The starting design is a 65-residue minibinder that rests a helix and two strands against its target, a polymerase nucleotidyl transferase domain-containing protein from Bacteria candidate phyla.

Target sequence: MCRREQTPEESGHRSKASGIRMAGGLGVADIQTVVEPMVQDLRDKFREQLVAVVVYGSHARGAAKPGSDVDLLVVVRELPRDWGAIHRLEDEWARHGRRFGKRFQIMLASPDDVEDSVQCAAPLMLEIHHAHVAVLDPSGFFGDSVMRMGRLTRERGIRLRRPGGWEVTERAVSS

Starting design: DRERLVRKIIKYMSFTGIPEPNKKGIYKFTYYFDGKRYRVRVRVRRDDDNIIRFEIEITEEDDDQ

This is the structural model for those sequences.
């Protein structure tokens, strides 16, 4: 009998909230409600090319703080192969999403990109496998990818070493 | 801010392609963030311990009309 891995979830209810804020409008919105207007606009633009929309990162882990970006993986059947063109689209959609009151970080990928990421056990795909919310996945493509990732990690003994899974040297950003 | 830009670049590299262990990859590309265009150079390497190291140079470019 197999048991799914359970992620412990700790919700601070009435605990020490640093600074109590009066919320306008809806109050505390769940992530699916927050991203729904963006998902609708993505559907309008990409139509049948849109395969999946997936929340990952801190919001998917239940660790988001005020000001945390909403990380979206947006799977689209056909994308330019030029990285610059893809990154321009990602930025345009991220800026578009600001009208909904949140900062978005958009990652556009084709189904082949997702499958390549799974086959390579790419660090970010491991994190996404560990924690995500599939807001749109009508064909089951992303769910299938997650299942394959789970099998691959089990077969190879791969574990997420730490959240964020990488190291950056100090040469980082030049002005 | 700059930290958000670097984090986005690293996430992209961590999804799209990391070299085989003990190999390096040098990538040069245009990146867009918050309506600005940047030239990015990333050197990526993965060691046997599966530690991924990024050396990133970013230069903001003027908009060409």
């Amino acid at each position: 009998m197999c048991r799914r891995e359970q992620t412990p979830e700790e919700s601070g209810h009435r605990s020490k909230a640093s600074g109590i804020r009066m919320a306008g409008g809806l109050g505390v919105a769940d992530i699916q409600t927050v991203v729904e207007p963006m998902v609708q606009d993505l559907r309008d633009k990409f139509r049948e090319q849109l395969v999946a929309v997936v929340v990952y990162g801190s919001h998917a882990r239940g660790a988001a703080k005020p000001g945390s970006d909403v990380d979206l993986l947006v799977v689209v059947r056909e994308l330019p192969r030029d990285w610059g063109a893809i990154h321009r689209l990602e930025d345009e959609w991220a800026r578009h999403g600001r009208r909904f009151g949140k900062r978005f970080q958009i990652m556009l990928a084709s189904p082949d990109d997702v499958e390549d990421s799974v086959q390579c056990a790419a660090p970010l795909m491991l994190e996404i496998h560990h924690a995500h919310v599939a807001v749109l996945d009508p064909s089951g493509f992303f769910g299938d990818s997650v299942m394959r990732m789970g099998r691959l990690t089990r077969e190879r003994g791969i574990r997420l070493r730490r959240p964020g899974g990488w190291e950056v040297t100090e040469r980082a950003v030049s002005s | 801010d700059r930290e958000r830009l670097v984090r986005k670049i690293i996430k992209y590299m961590s999804f799209t392609g990391i070299p085989e262990p003990n190999k390096k990859g040098i990538y040069k590309f245009t990146y867009y963030f918050d309506g600005k265009r940047y030239r990015v150079r990333v050197r990526v390497r993965r060691d046997d311990d599966n530690i991924i190291r990024f050396e990133i140079e970013i230069t903001e470019e003027d908009d060409d009309q």

The binder's helix sets Phe15 among largely hydrophobic target side chains and brings Arg4 and Lys11 up to the target's Asp69 and Asp71. Its first strand lies along the target helix bearing Trp83, His87 and Asp91, while its third pairs with the target strand around Glu167. Nothing here is measured in a laboratory: every structure and outcome is computed. Each candidate is compared with the parent sequence, the best design up to that point.

The first candidate combines p.Arg2Ala and p.Ile52Val. Arg2, in the binder's helix, grazes the target's Val173, and Ile52, in the third strand, shares a backbone hydrogen bond with the target's Glu167. Looking at this pair, the predicted binding verdict is unfavorable. Neither new residue keeps a steady contact, the binder shifts, and its Phe54 also loses backbone pairing with Glu167. Weaker strand pairing may be the cost, though either mutation could be responsible.

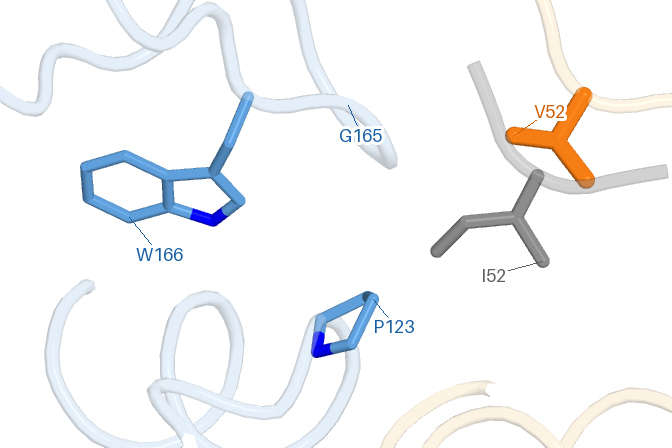
The p.Ile52Val site near the target's Pro123, Gly165 and Trp166, with the old side chain gray, the new one orange and target residues blue. Dashes in these pictures mark polar contacts in a single prediction; the description keeps to bonds found in a majority of the models.

Next come p.Tyr27Leu and p.Tyr31His in the first strand, where the tyrosines lean on the target's Trp83 and His87, respectively. The variant should, by prediction, bind about as well as the parent sequence. Leu27 lets go of Trp83, while His31 still meets His87. The Tyr27 contact seems dispensable, and a smaller ring appears adequate at position 31.

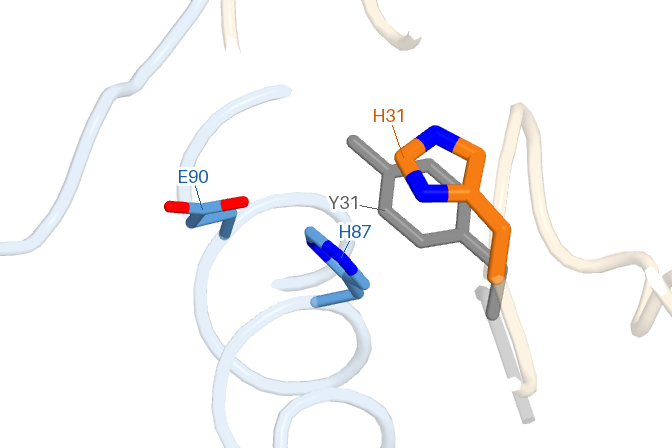
The p.Tyr31His site with the target's His87 and Glu90.

Another candidate pairs p.Arg2Gln with p.Gly35Asn. Arg2 only brushes the target's Val173, and Gly35, in a loop, hydrogen-bonds through its backbone to the target's Asp91. The modelled grip is looser than before. Gln2 skims the target's Arg171, and Asn35 keeps the bond while adding contact with the target's Arg95. Glycine may suit this loop's geometry better, but the contacts offer no clear explanation.

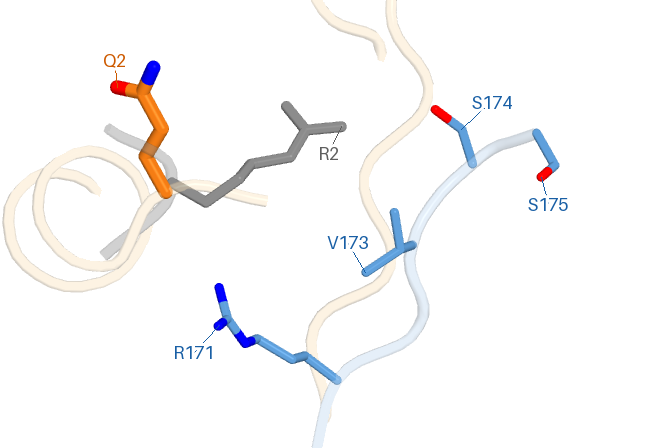
The p.Arg2Gln site with the target's Arg171 and Val173.

The mutation p.Arg53Gln replaces a third-strand arginine that lies against the target's Glu167 and forms a salt bridge with it. Here the computed verdict on binding is neutral. Gln53 hardly reaches Glu167, while the binder's Ile52 picks up the target's Trp166. The salt bridge apparently adds little, or new contacts offset its loss.

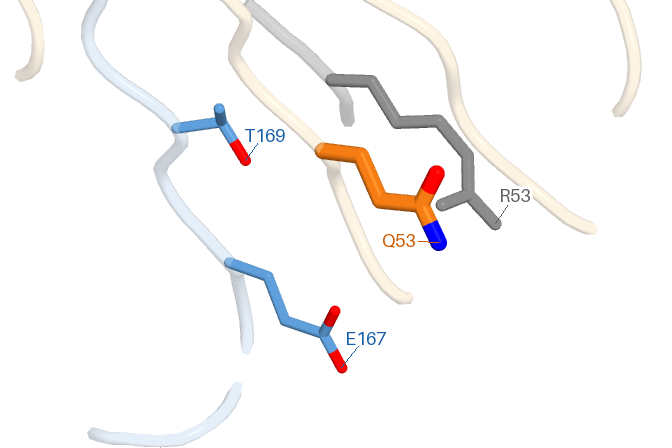
The p.Arg53Gln site with the target's Glu167 and Thr169.

In the helix, p.Arg4Phe replaces a residue that salt-bridges to the target's Asp69, hydrogen-bonds to the backbone of Gly67 and lies against the like-charged Arg103. This variant is expected to bind less tightly than the parent sequence. No reliable pose emerges, so its contacts are unknown. A phenyl ring can supply neither the charge nor the hydrogen bond, which probably matters in such polar surroundings.

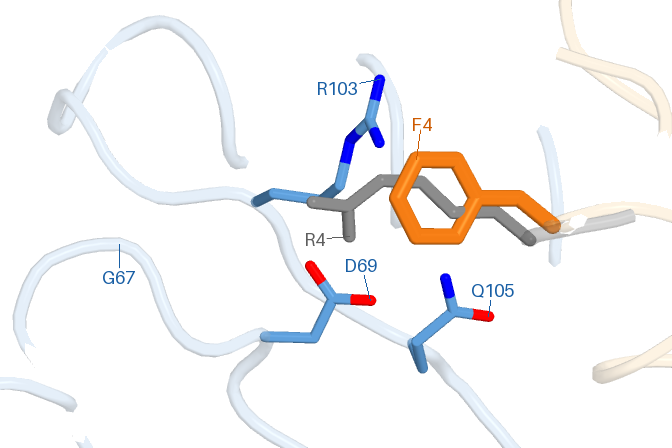
The p.Arg4Phe site with the target's Gly67, Asp69, Arg103 and Gln105.

With p.Tyr32Leu, the change falls on a first-strand ring resting against the target's His87, Arg88 and Asp91. The predicted grip is far looser than before, and the binder cannot be placed with confidence. Tyrosine's broad face and polar tip plausibly fit this stretch of target helix in a way that a shorter, branched side chain cannot.

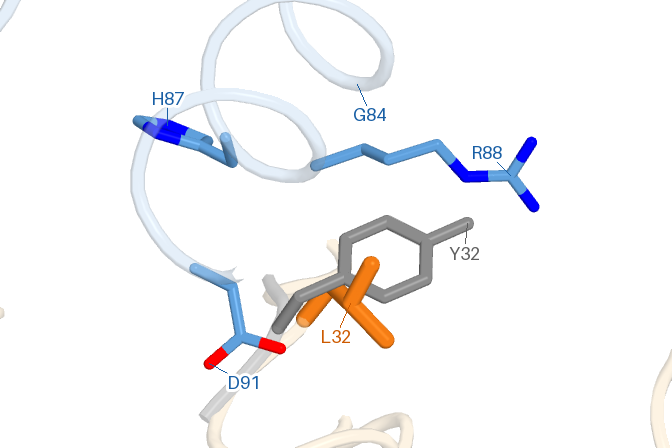
The p.Tyr32Leu site with the target's Gly84, His87, Arg88 and Asp91.

The next candidate carries p.Arg2Lys and p.Phe29Met. Arg2 has its glancing contact with the target's Val173, and Phe29, in the first strand, sits against the target's Trp83 and His87. For this pair, the predicted binding verdict is neutral. Neither replacement holds a steady contact, suggesting that the original contacts bear little load.

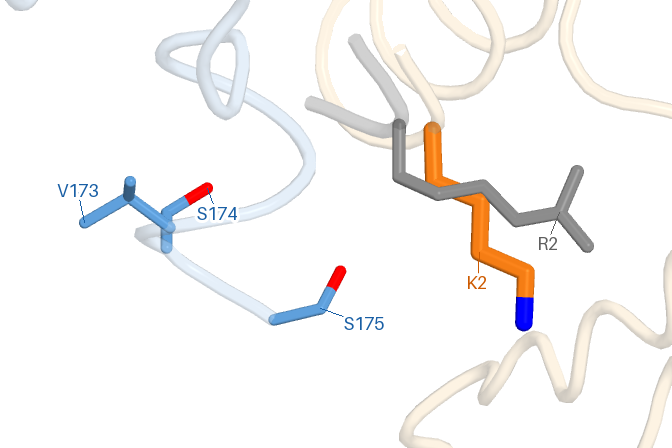
The p.Arg2Lys site with the target's Val173, Ser174 and Ser175.

Now p.Ile18Val accompanies p.Phe29Leu. Ile18, in a loop, just reaches the target's Pro123, while Phe29 meets the target's Trp83 and His87. The variant is expected to match the parent sequence in binding. Both smaller side chains fall out of steady contact, again implying that position 29 does not need a ring.

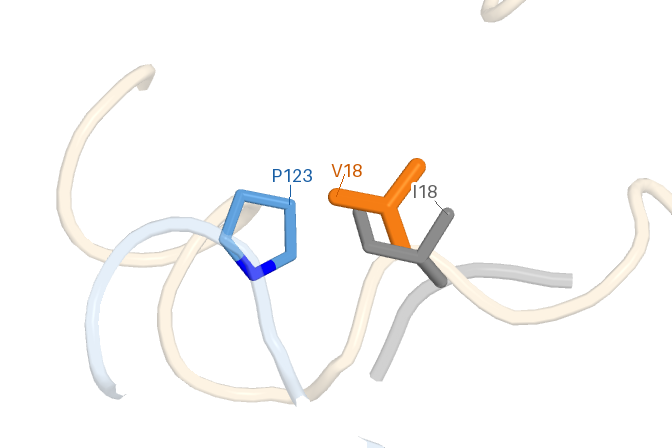
The p.Ile18Val site with the target's Pro123.

Then p.Arg4Lys is combined with p.Ile58Pro. Arg4 engages the target's Gly67, Asp69 and Arg103, whereas Ile58, in the third strand, grazes the target's Val173. The computed grip is much looser than before, with no dependable pose. Lysine keeps the charge but lacks arginine's spread of hydrogen-bond donors, and proline can disrupt a strand, so either could be at fault.

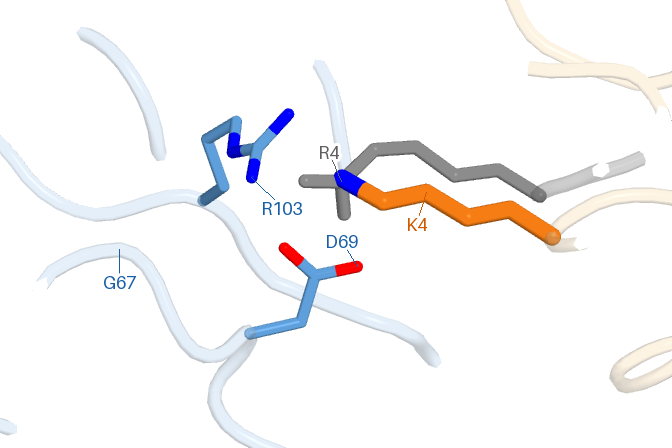
The p.Arg4Lys site with the target's Gly67, Asp69 and Arg103.

The mutation p.Tyr12Arg changes a helix residue nestled against the target's Trp83 and His87. Looking at this candidate, the predicted binding verdict is favorable. Arg12 keeps both contacts and reaches further into the target, touching Met107, salt-bridging to Glu90 and hydrogen-bonding to the backbone of Leu108. Its long stem probably preserves the packing while its charged tip finds partners that tyrosine leaves unused. This candidate becomes the parent sequence.

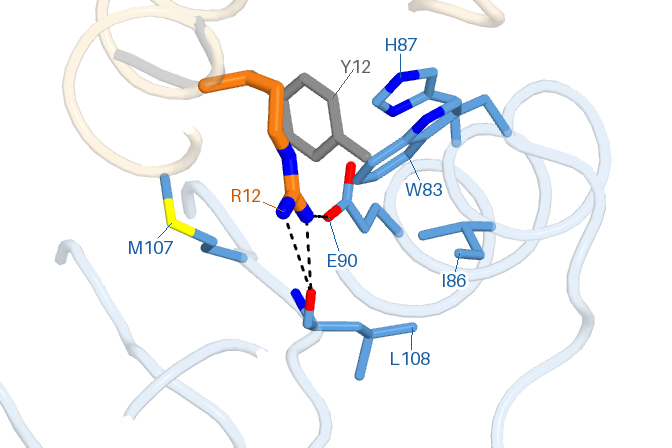
The p.Tyr12Arg site with the target's Trp83, His87, Glu90, Met107 and Leu108.

In the third strand, p.Ile51Asn alters a residue in only faint contact with the target's Gly165. The variant should bind about as well as the parent sequence, according to the prediction. Asn51 brushes the target's Arg161 instead. The position seems too peripheral for a polar replacement to matter much.

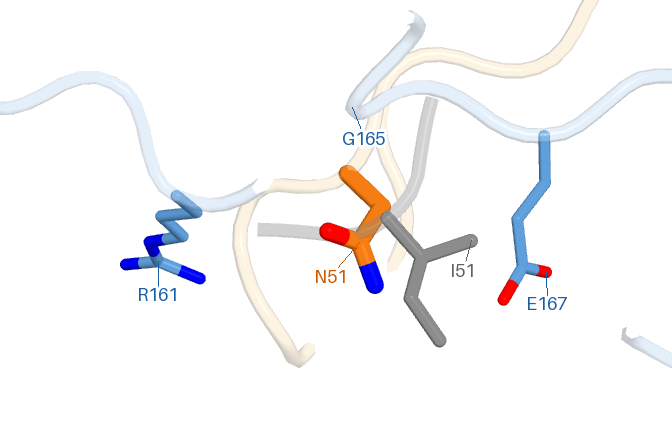
The p.Ile51Asn site with the target's Arg161, Gly165 and Glu167.

A further candidate joins p.Val6Arg to p.Phe29Met. Val6, in the helix, skims the target's Val168 and Glu170, and Phe29 now only grazes the target's His87. The modelled grip is tighter than before. Arg6 lies against Val168, Met29 settles on the target's Trp83 and His87, and the binder's Thr30 gains a backbone hydrogen bond to His87. Long, flexible side chains may fill these edges better, but neither earns sole credit, and Met29 brought no gain in its earlier pairing. Both mutations enter the parent sequence.

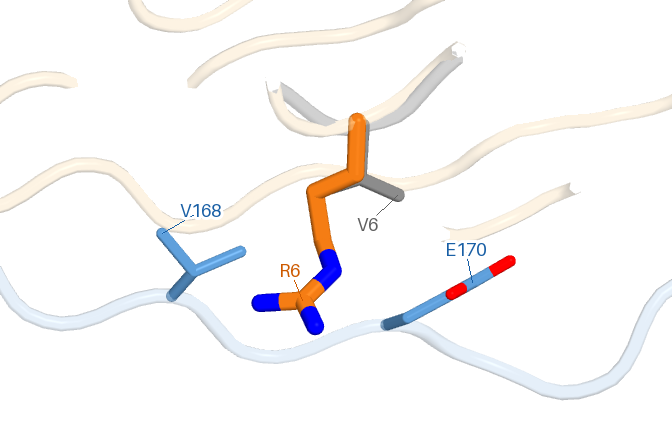
The p.Val6Arg site with the target's Val168 and Glu170.

Next are p.Tyr32Asp and p.Asp34Glu. Tyr32 covers the target's Gly84, His87, Arg88 and Asp91, while Asp34, in the adjoining loop, bonds through its backbone to Asp91 and salt-bridges to the target's Arg98. The computed binding verdict is strongly unfavorable. Asp32 scarcely reaches Gly84, Glu34 has no steady partner, and the binder shifts, parting its Arg4 from the target's Asp69. Given the leucine result, losing the Tyr32 ring is a likely cause, although Glu34 may contribute.

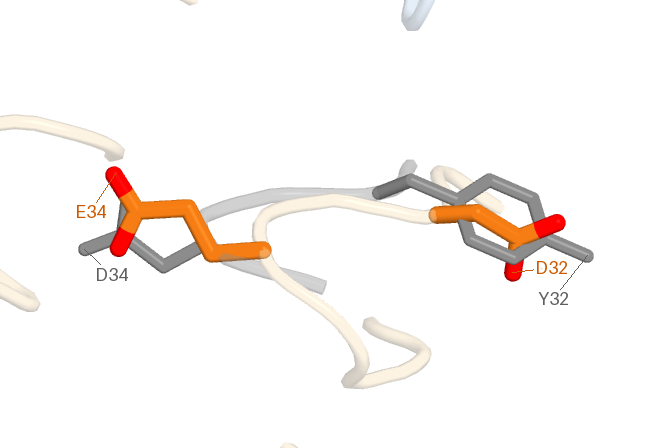
The p.Tyr32Asp and p.Asp34Glu sites, with the old binder laid onto the new pose and no target residue near enough to draw.

The mutations p.Thr30Pro and p.Phe33His both lie in the first strand. Thr30 makes a backbone hydrogen bond to the target's His87, and Phe33 lightly touches the target's Asp91 and Gln105. This variant is predicted to bind more tightly than the parent sequence. Pro30 keeps the bond and fits against the target's Gly84, while His33 only brushes Asp91. The binder's Lys11 and Arg12 gain hydrogen bonds to Gln105 and His87, respectively. Proline may fill the space beside glycine and steady the backbone, though the two mutations are not tested apart. Both are carried forward.

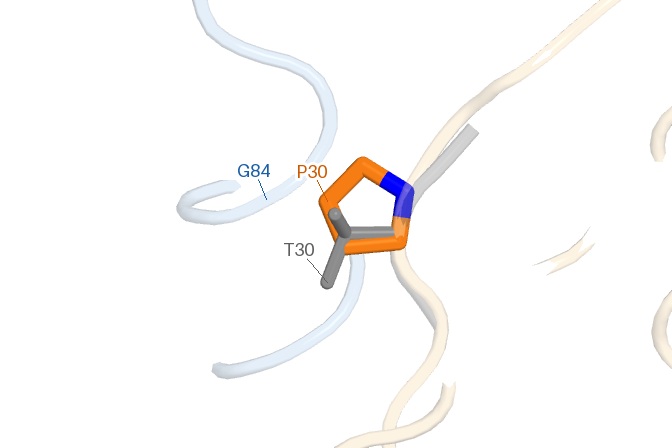
The p.Thr30Pro site with the target's Gly84.

With p.Phe15Met, attention moves to the helix residue surrounded by the target's Leu73, Met107, Ala109, Asp113, Val114, Ser117 and Leu124. The predicted grip is no tighter or looser than before. Met15 retains Met107, Val114, Ser117 and Leu124, so a flexible hydrophobic side chain apparently fills enough of this pocket.

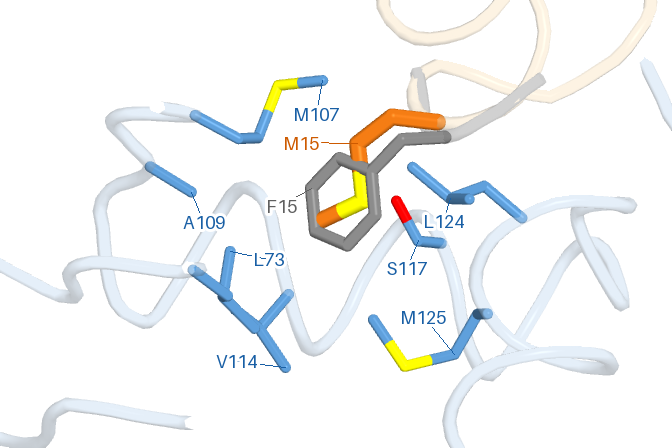
The p.Phe15Met site with the target's Leu73, Met107, Val114, Ser117 and Leu124.

Another pairing is p.Asp34His with p.Ile56Gln. Asp34 engages the target's Asp91 and Arg98, and Ile56, in the third strand, pairs its backbone with the target's Thr169 and Arg171. Looking at these mutations, the predicted binding verdict is unfavorable. His34 keeps the backbone bond to Asp91 but loses the Arg98 salt bridge, and Gln56 pairs only with Arg171. The binder's Lys8 also loses its bonds to the target's Glu90 and Ile106. Any of these losses could explain the decline.

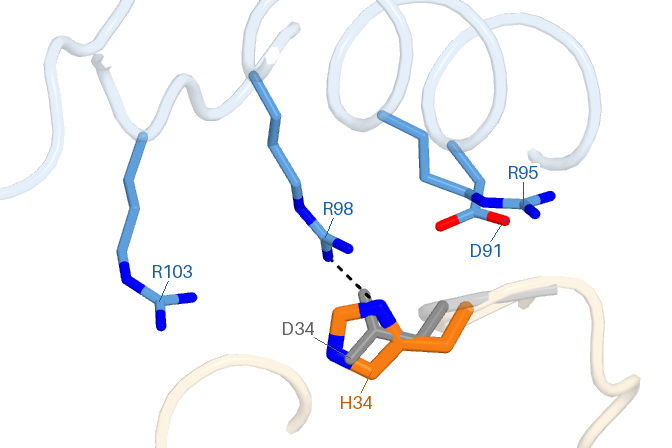
The p.Asp34His site with the target's Asp91, Arg95, Arg98 and Arg103.

Then come p.Tyr31Phe and p.Ile51Thr. Tyr31 rests on the target's His87, and Ile51 skirts the target's Gly164, Gly165 and Glu167. The variant is expected to bind as well as the parent sequence. Phe31 stays on His87, and Thr51 leans on Glu167. As with histidine earlier, a ring at position 31 seems to suffice without the hydroxyl.

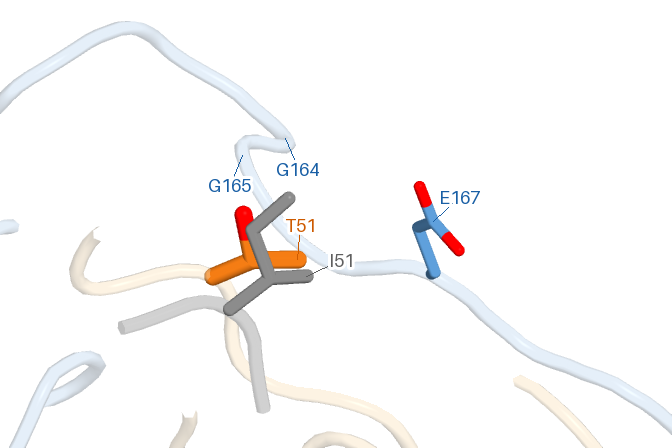
The p.Ile51Thr site with the target's Gly164, Gly165 and Glu167.

The mutations p.Asn22Glu and p.Arg53Tyr change a loop residue with no steady target contact and the arginine that salt-bridges to the target's Glu167. The computed grip is essentially unchanged. Glu22 remains unengaged, and Tyr53 only grazes Glu167 and Thr169. This agrees with the glutamine result: the salt bridge appears optional.

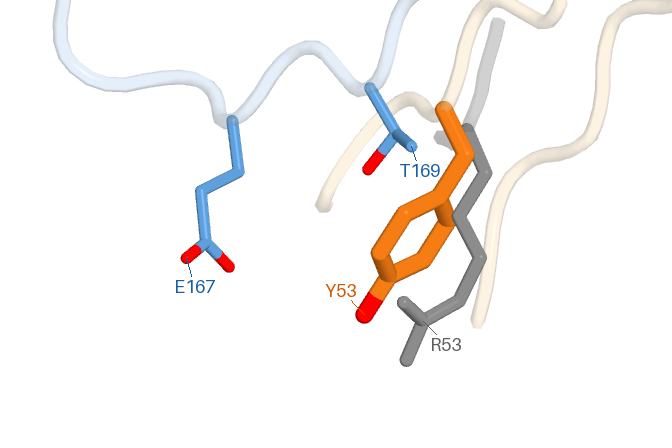
The p.Arg53Tyr site with the target's Glu167 and Thr169.

The best design overall carries p.Val6Arg, p.Tyr12Arg, p.Phe29Met, p.Thr30Pro and p.Phe33His. It has a confidently modelled interface and is predicted to bind far better than the starting design.

Final design: DRERLRRKIIKRMSFTGIPEPNKKGIYKMPYYHDGKRYRVRVRVRRDDDNIIRFEIEITEEDDDQ

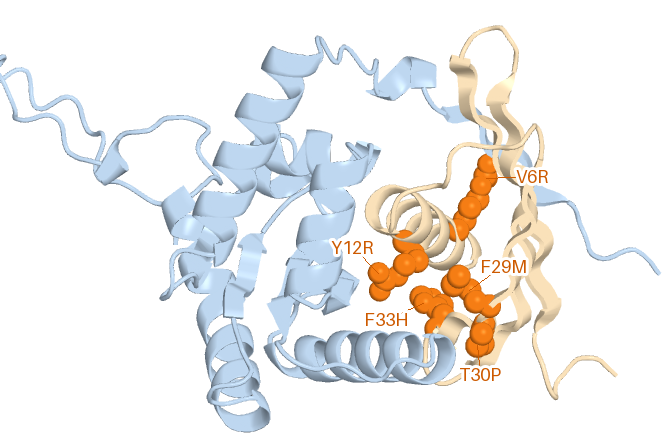
The whole final complex, with the target pale blue, the binder pale orange and side chains that differ from the start as orange spheres.

For this target, the predictions favor a binder helix with Arg4 beside the target's Asp69, Arg12 reaching Glu90 and the Leu108 backbone, and phenylalanine or methionine at position 15 in the pocket around Met107 and Leu124. Along the target helix bearing His87, they favor the binder's Tyr32 above all, with a ring at position 31 and Asp34 facing the target's Arg98. Arg6 with Met29, and Pro30 with His33, are supported as pairs. The third strand appears to need its backbone pairing with the target from Glu167 to Arg171 more than particular side chains at binder positions 51 and 53. The predictions argue against removing the Tyr32 ring or replacing Arg4 and, less certainly because the mutations come in pairs, against altering the Asp34 and Gly35 loop or the third-strand residues Ile52, Ile56 and Ile58.